# Mutating a minibinder against a head decoration protein

The target is the head decoration protein from Terrisporobacter.

Target sequence: MPKLKTKKILAPKKTFLAIPDHYVNLTGLLAFAELAKLKTTDDAGNNVIEAGTVVNMTADGTVTKPTYAKTSNESGTKGNAIIFNEINVDDYVSGTDDKITATVMVHGFVRADRLAGYDADTFTNQNIYVLSK

Starting binder sequence: SAEERARIVNMILNAIERLVDAFLARFGRSDREFYFLILDILTLLYNRYGKKDERLSRRFDKLMEYVVEIIQQ

Co-folded model of the target and the binder:
Amino acid sequence: MPKLKTKKILAPKKTFLAIPDHYVNLTGLLAFAELAKLKTTDDAGNNVIEAGTVVNMTADGTVTKPTYAKTSNESGTKGNAIIFNEINVDDYVSGTDDKITATVMVHGFVRADRLAGYDADTFTNQNIYVLSK
Amino acid sequence: SAEERARIVNMILNAIERLVDAFLARFGRSDREFYFLILDILTLLYNRYGKKDERLSRRFDKLMEYVVEIIQQ
Repeated sequence: MPKLKTKKILAPKKTFLAIPDHYVNLTGLLAFAELAKLKTTDDAGNNVIEAGTVVNMTADGTVTKPTYAKTSNESGTKGNAIIFNEINVDDYVSGTDDKITATVMVHGFVRADRLAGYDADTFTNQNIYVLSK
Repeated sequence: SAEERARIVNMILNAIERLVDAFLARFGRSDREFYFLILDILTLLYNRYGKKDERLSRRFDKLMEYVVEIIQQ
């Protein structure tokens, strides 16, 4: 029987991980509306949430795009987790896919220049060390 | 005092670096669990003592990168 094959990307993809085998991931849930907020368009025109995208995840696992929180009473949220695997936004359909599972890193060692949406002044996870290079 | 605390933290970082150097010289890079432990310890110390002191922050970042480079080679 033929085996499923994964084709490699022609150009090497630089990981956001500084240490690729020392991390802790949790499963979170994105509301469908968050896909549009977090996506970017790659060179091929695909709408993706990149691996290495900074997000906020609450204790109950709700994942949202971080916003700037100026004080504790503002509606903003801060970055505290990192999307671990690329998500193809175009795989999901409004009205059918209300919540999308995402693997998010909550502990590990990462490189600042390989993250998306990282803001050093507001990032709040002490279990993720962000190397400056 | 903040200056005395910073001096003591620097002494601790020097001791950690010497420990890493000695472990690397004796046992090499293969025991990844030792270096993960060092990285996790440095992370805790950084958040407790290094984050608000610019000179300490730079020292922590250099030592973290040193240990990361050991693991990646």

All structures and outcomes here are computed predictions, not measurements, and real binding may differ.

## 1. E65->R

Q: Binder E65, on helix 3, forms a salt bridge with target R111. What does E65->R do?

A: It is predicted to impair binding severely, and no reliable pose emerges. Reversing the charge probably turns attraction to R111 into repulsion. The starting sequence remains the working design.

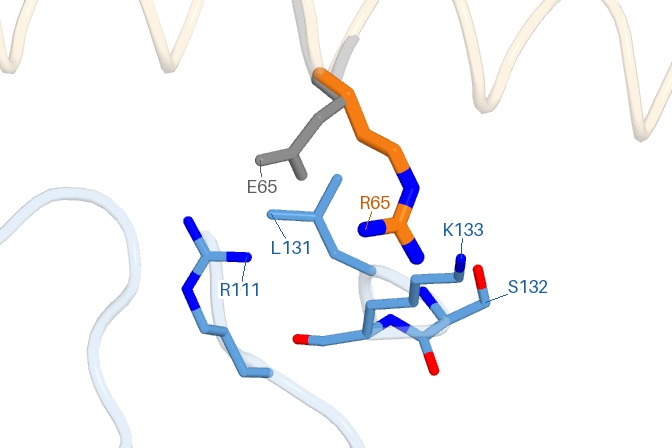
E65->R laid onto the earlier pose, with the old side chain gray, the new one orange, and target R111, L131, S132 and K133 blue. These views use one predicted model apiece and draw its polar contacts as dashes; a bond that most other predictions lack is treated as absent in the text.

## 2. E65->I

Q: What if E65->I puts a hydrophobic side chain in place of the acid paired with target R111?

A: Predicted affinity is far lower, and the mutation is dropped. The binder cannot be placed with confidence. Isoleucine is uncharged, so losing the salt bridge seems costly even without repulsion.

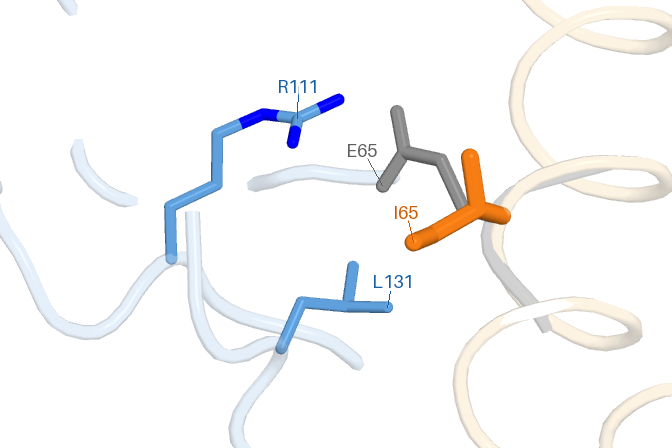
E65->I laid onto the earlier pose, beside target R111 and L131.

## 3. N47->Y and E65->R

Q: Binder N47, on helix 2, rests against target Q126 and hydrogen-bonds to its backbone, while E65 pairs with target R111. How do N47->Y and E65->R fare together?

A: The pair is computed to be highly unfavorable and is discarded. No dependable pose is found. E65->R does similar damage alone, so this says little about tyrosine.

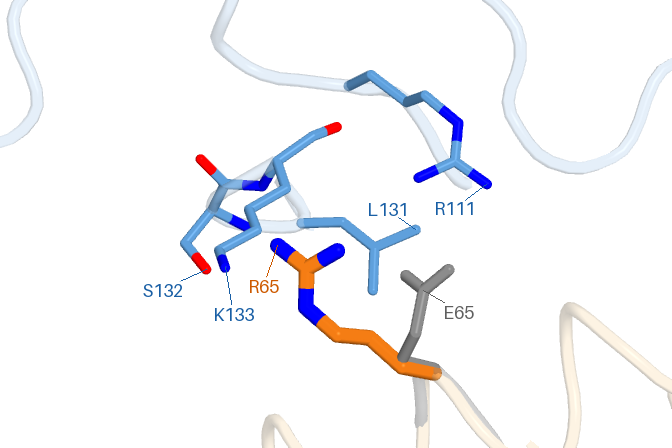
E65->R in the double variant, laid onto the earlier pose, with target R111, L131, S132 and K133.

## 4. F36->R

Q: Binder F36, on helix 2, lies against target I19, D21 and H22. What follows from F36->R?

A: The modelled interface deteriorates sharply, leaving the pose uncertain, so F36 stays. Although arginine could in principle pair with D21, this patch apparently needs the ring's nonpolar surface.

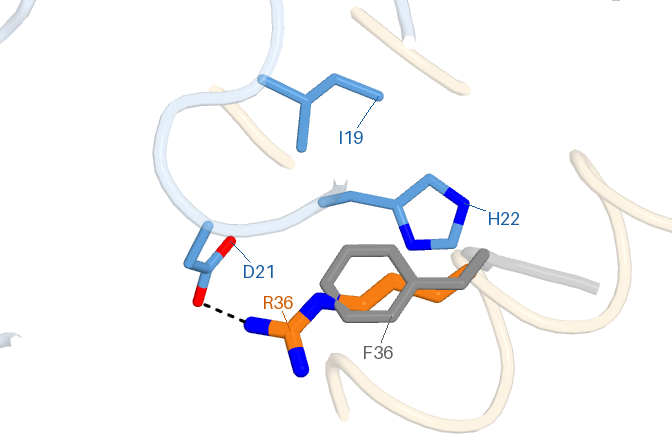
F36->R with target I19, D21 and H22.

## 5. N47->H

Q: Binder N47 touches target Q126 and bonds to its backbone. What is the effect of N47->H?

A: It is predicted to improve binding and enters the working design. H47 still contacts Q126 but hydrogen-bonds to the backbone of target I128. The imidazole may suit this stretch by combining a flat packing surface with polar nitrogens.

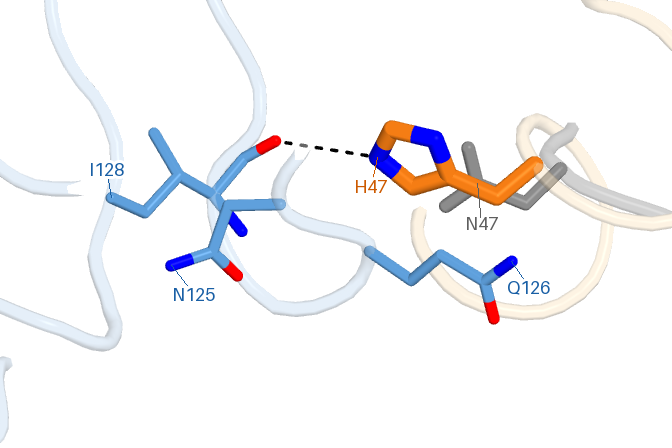
N47->H with target N125, Q126 and I128.

## 6. H47->M and V68->M

Q: Binder H47 contacts target Q126 and I128, and V68, on helix 3, sits against target I19. What happens with H47->M and V68->M?

A: This variant is far inferior by the score and is set aside. It has no trustworthy pose. Methionine cannot replace histidine's hydrogen bond and may crowd I19 from position 68, but the two effects cannot be separated.

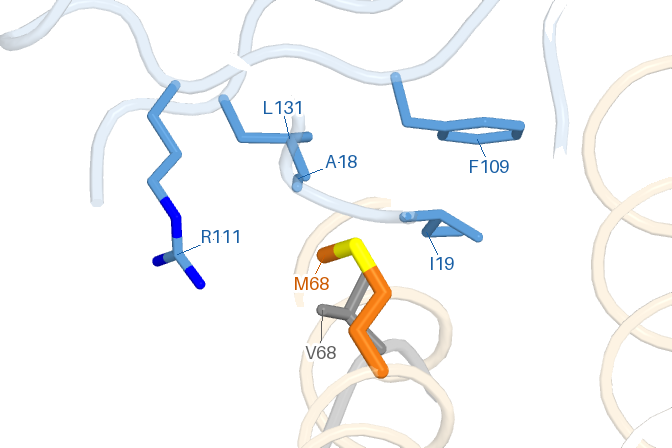
V68->M with target A18, I19, F109, R111 and L131.

## 7. K62->D

Q: Binder K62, on helix 3, has no lasting contact with the target. What does the charge reversal K62->D do?

A: Predicted affinity is essentially unchanged, and K62 is retained. Aspartate finds no steady partner either, which probably explains the indifference.

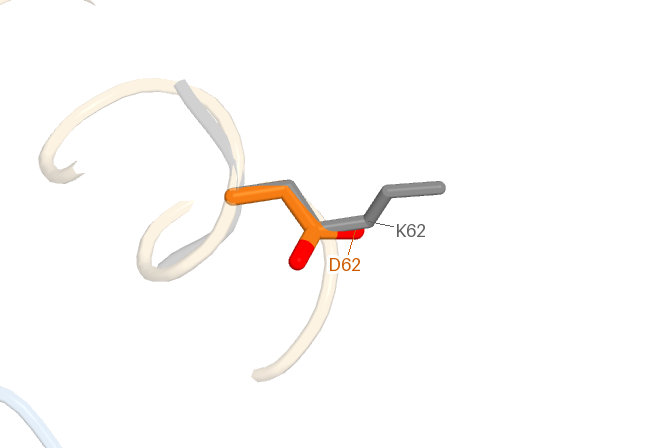
K62->D, with no target residue near enough to draw.

## 8. E65->Q

Q: How does E65->Q fare, replacing the acid that pairs with target R111 by an amide of similar size?

A: Predicted affinity is lower, so E65 stays. Q65 loses the salt bridge and only grazes target L131 and K133. The penalty is milder than with arginine or isoleucine, but shape and polarity seem unable to substitute for negative charge.

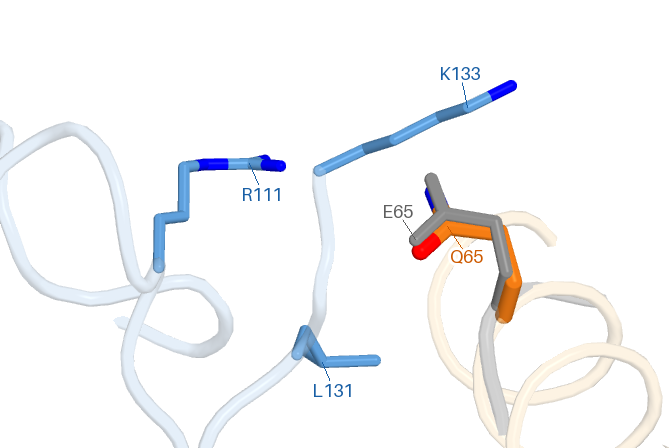
E65->Q with target R111, L131 and K133.

## 9. R32->S

Q: Binder R32, on helix 2, makes a salt bridge with target D21. What comes of R32->S?

A: The mutation is computed to be strongly unfavorable and is not kept. Serine makes no stable contact, and binder D40 also loses its packing with target H22 and its hydrogen bond to target H107. The bridge may therefore help position this part of the helix.

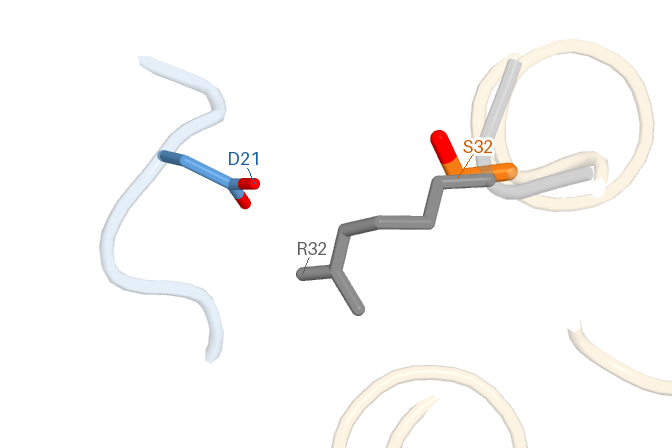
R32->S with target D21.

## 10. E65->R

Q: With H47 in the working design, binder E65 still pairs with target R111. What does E65->R do in this setting?

A: Again the modelled interface deteriorates badly, with no credible pose, and E65 is retained. H47 evidently cannot offset a lost bridge and the likely repulsion between arginines.

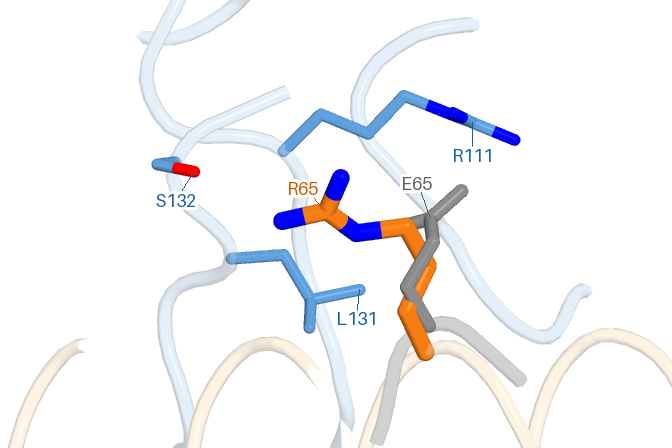
E65->R with target R111, L131 and S132.

## 11. L39->G and H47->E

Q: Binder L39, on helix 2, nestles against target I19 and F109, while H47 meets target Q126 and I128. What do L39->G and H47->E do?

A: Together they are predicted to impair binding, and neither is adopted. G39 only brushes F109, while E47 contacts Q126 and hydrogen-bonds to target T124. Binder M64 and E65 gain contact with target L131, and V68 with target A18, but D40 stops packing against target H22. Lost leucine packing may outweigh the gains, though neither mutation is tested alone.

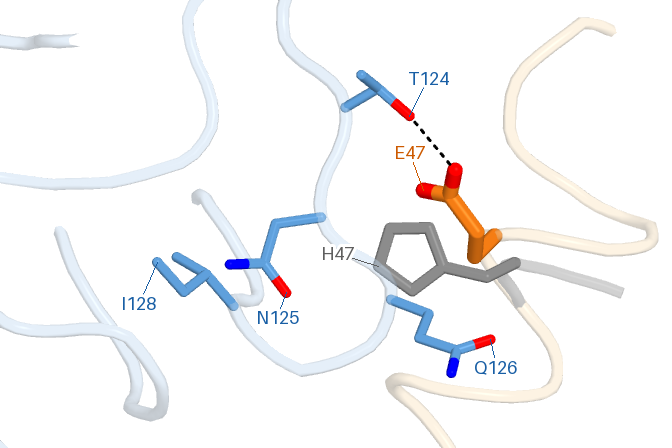
H47->E with target T124, N125, Q126 and I128.

## 12. E17->R and Q72->N

Q: Binder E17, on helix 1, has no persistent target contact, and Q72, on helix 3, hydrogen-bonds to the backbone of target A18. What results from E17->R and Q72->N?

A: Predicted affinity is higher, and both join the working design. N72 keeps the backbone bond, R17 has no steady partner, and binder E65 gains contact with target L131. These small changes do not clearly explain the gain, and neither mutation can take sole credit.

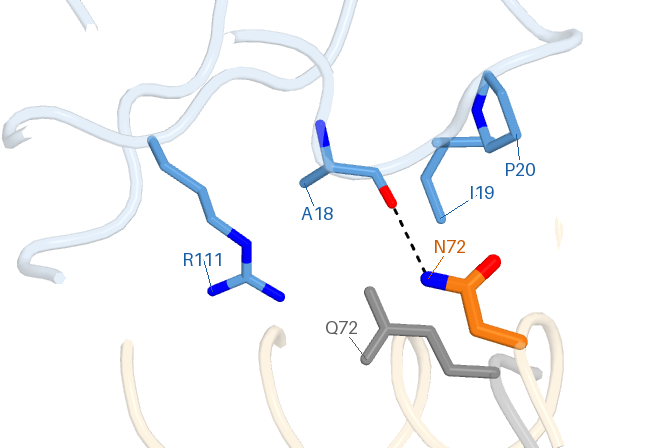
Q72->N with target A18, I19, P20 and R111.

## 13. D40->E

Q: Binder D40, on helix 2, leans on target H22 and hydrogen-bonds to it and to target H107. What does the extra methylene of D40->E do?

A: The modelled interface improves, and this variant becomes the working design. The pose shifts, with E40 lying against target F109 and Y129. Binder F36 gains target F109, L39 gains target L131, and Y46 moves from target Y129 to S132. Binder H47 gives up contacts with target N125 and Q126. The longer side chain may let helix 2 settle better onto the target's strands.

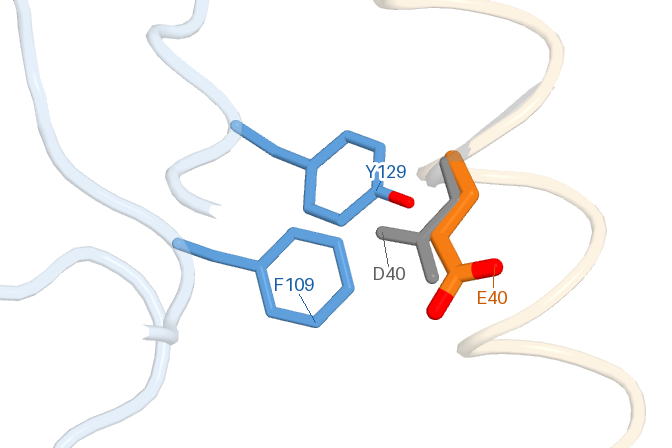
D40->E with target F109 and Y129, the old binder laid onto the new pose.

## 14. K51->M

Q: Binder K51, in a loop, forms a salt bridge with target D121. How does K51->M fare?

A: The two designs are about level by the score, so K51 stays. M51 rests against target A120 instead. Either that contact compensates, or this bridge contributes little.

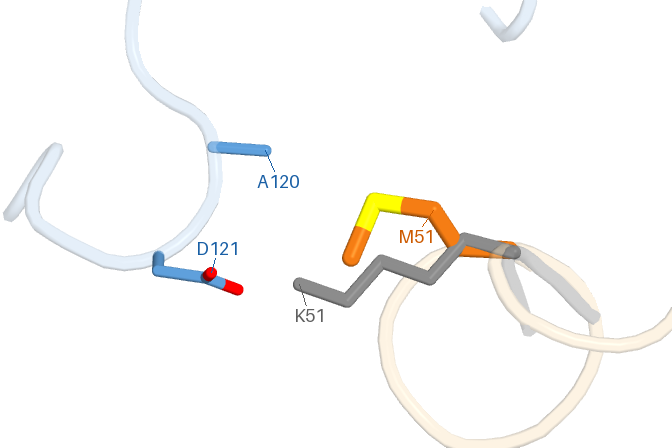
K51->M with target A120 and D121.

## 15. L39->F and E40->L

Q: Binder L39 contacts target I19, F109 and L131, and E40 contacts target F109 and Y129. What happens with L39->F and E40->L?

A: Predicted affinity is much lower, no convincing pose is found, and both are dropped. Phenylalanine may be too bulky, or branched, nonpolar leucine may be a poor substitute for glutamate. Either or both could be responsible.

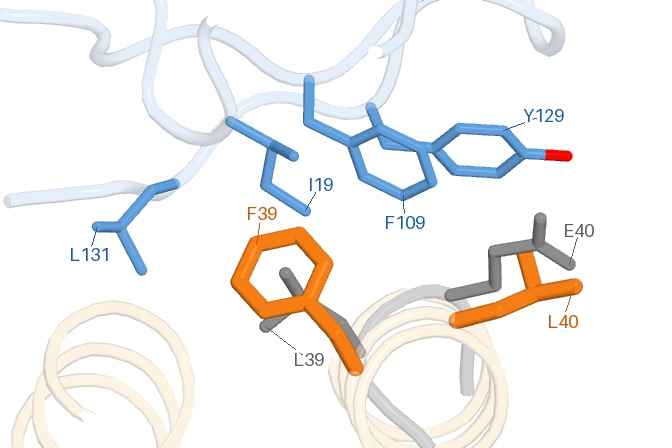
L39->F and E40->L with target I19, F109, Y129 and L131.

## 16. D61->G and N72->P

Q: On helix 3, binder D61 hydrogen-bonds to target S132 and touches target K133, while N72 bonds to the backbone of target A18. What do D61->G and N72->P do?

A: They are predicted to impair binding greatly and are not carried forward. The binder's placement is unresolved. Both remove hydrogen-bonding side chains and could weaken the helix, so the blame cannot be assigned to one.

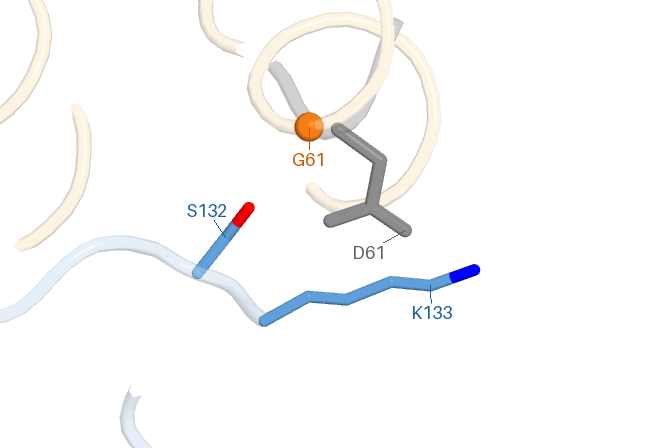
D61->G laid onto the earlier pose, with target S132 and K133.

## The final design

The best design is variant 13, which carries E17->R, D40->E, N47->H and Q72->N. It is far superior to the start by the score, and its interface is predicted with confidence.

Final binder sequence: SAEERARIVNMILNAIRRLVDAFLARFGRSDREFYFLILEILTLLYHRYGKKDERLSRRFDKLMEYVVEIINQ

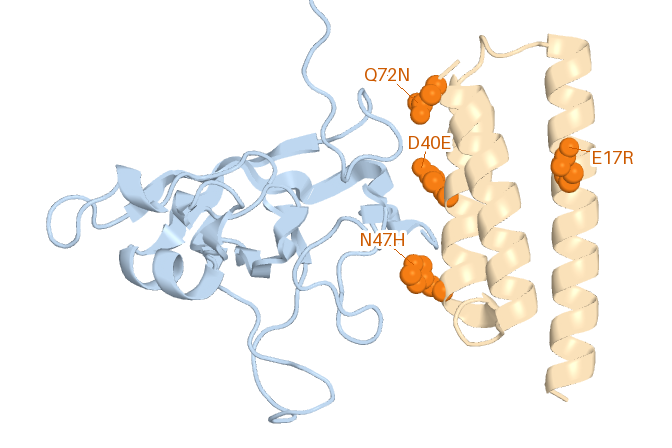
The final complex, with the target pale blue, the binder pale orange, and side chains that differ from the start as orange spheres.

## What this target wants from a binder

The predictions favor two charged anchors on the binder: arginine at 32 for target D21, and glutamate at 65 for target R111. The bridge from binder K51 to target D121 appears replaceable.

They also favor nonpolar packing over target I19, F109 and L131, with an aromatic ring at binder position 36 and probably a medium aliphatic side chain at 39. Binder M64, V68 and I71 complete this patch, though none is tested alone. At binder position 40, glutamate is preferred to aspartate and lies against target F109 and Y129.

Polar binder residues supply hydrogen bonds. Histidine is preferred to asparagine at 47 and reaches the backbone of target V130 in the final model. Binder D61 bonds to target S132, and N72 to the backbone of target A18.

The predictions argue against neutralizing or reversing the charge at binder position 65, shortening R32 to serine, or replacing F36 with arginine. On the weaker evidence of paired mutations, they also discourage shrinking or enlarging L39 and putting glycine or proline at helical contact positions.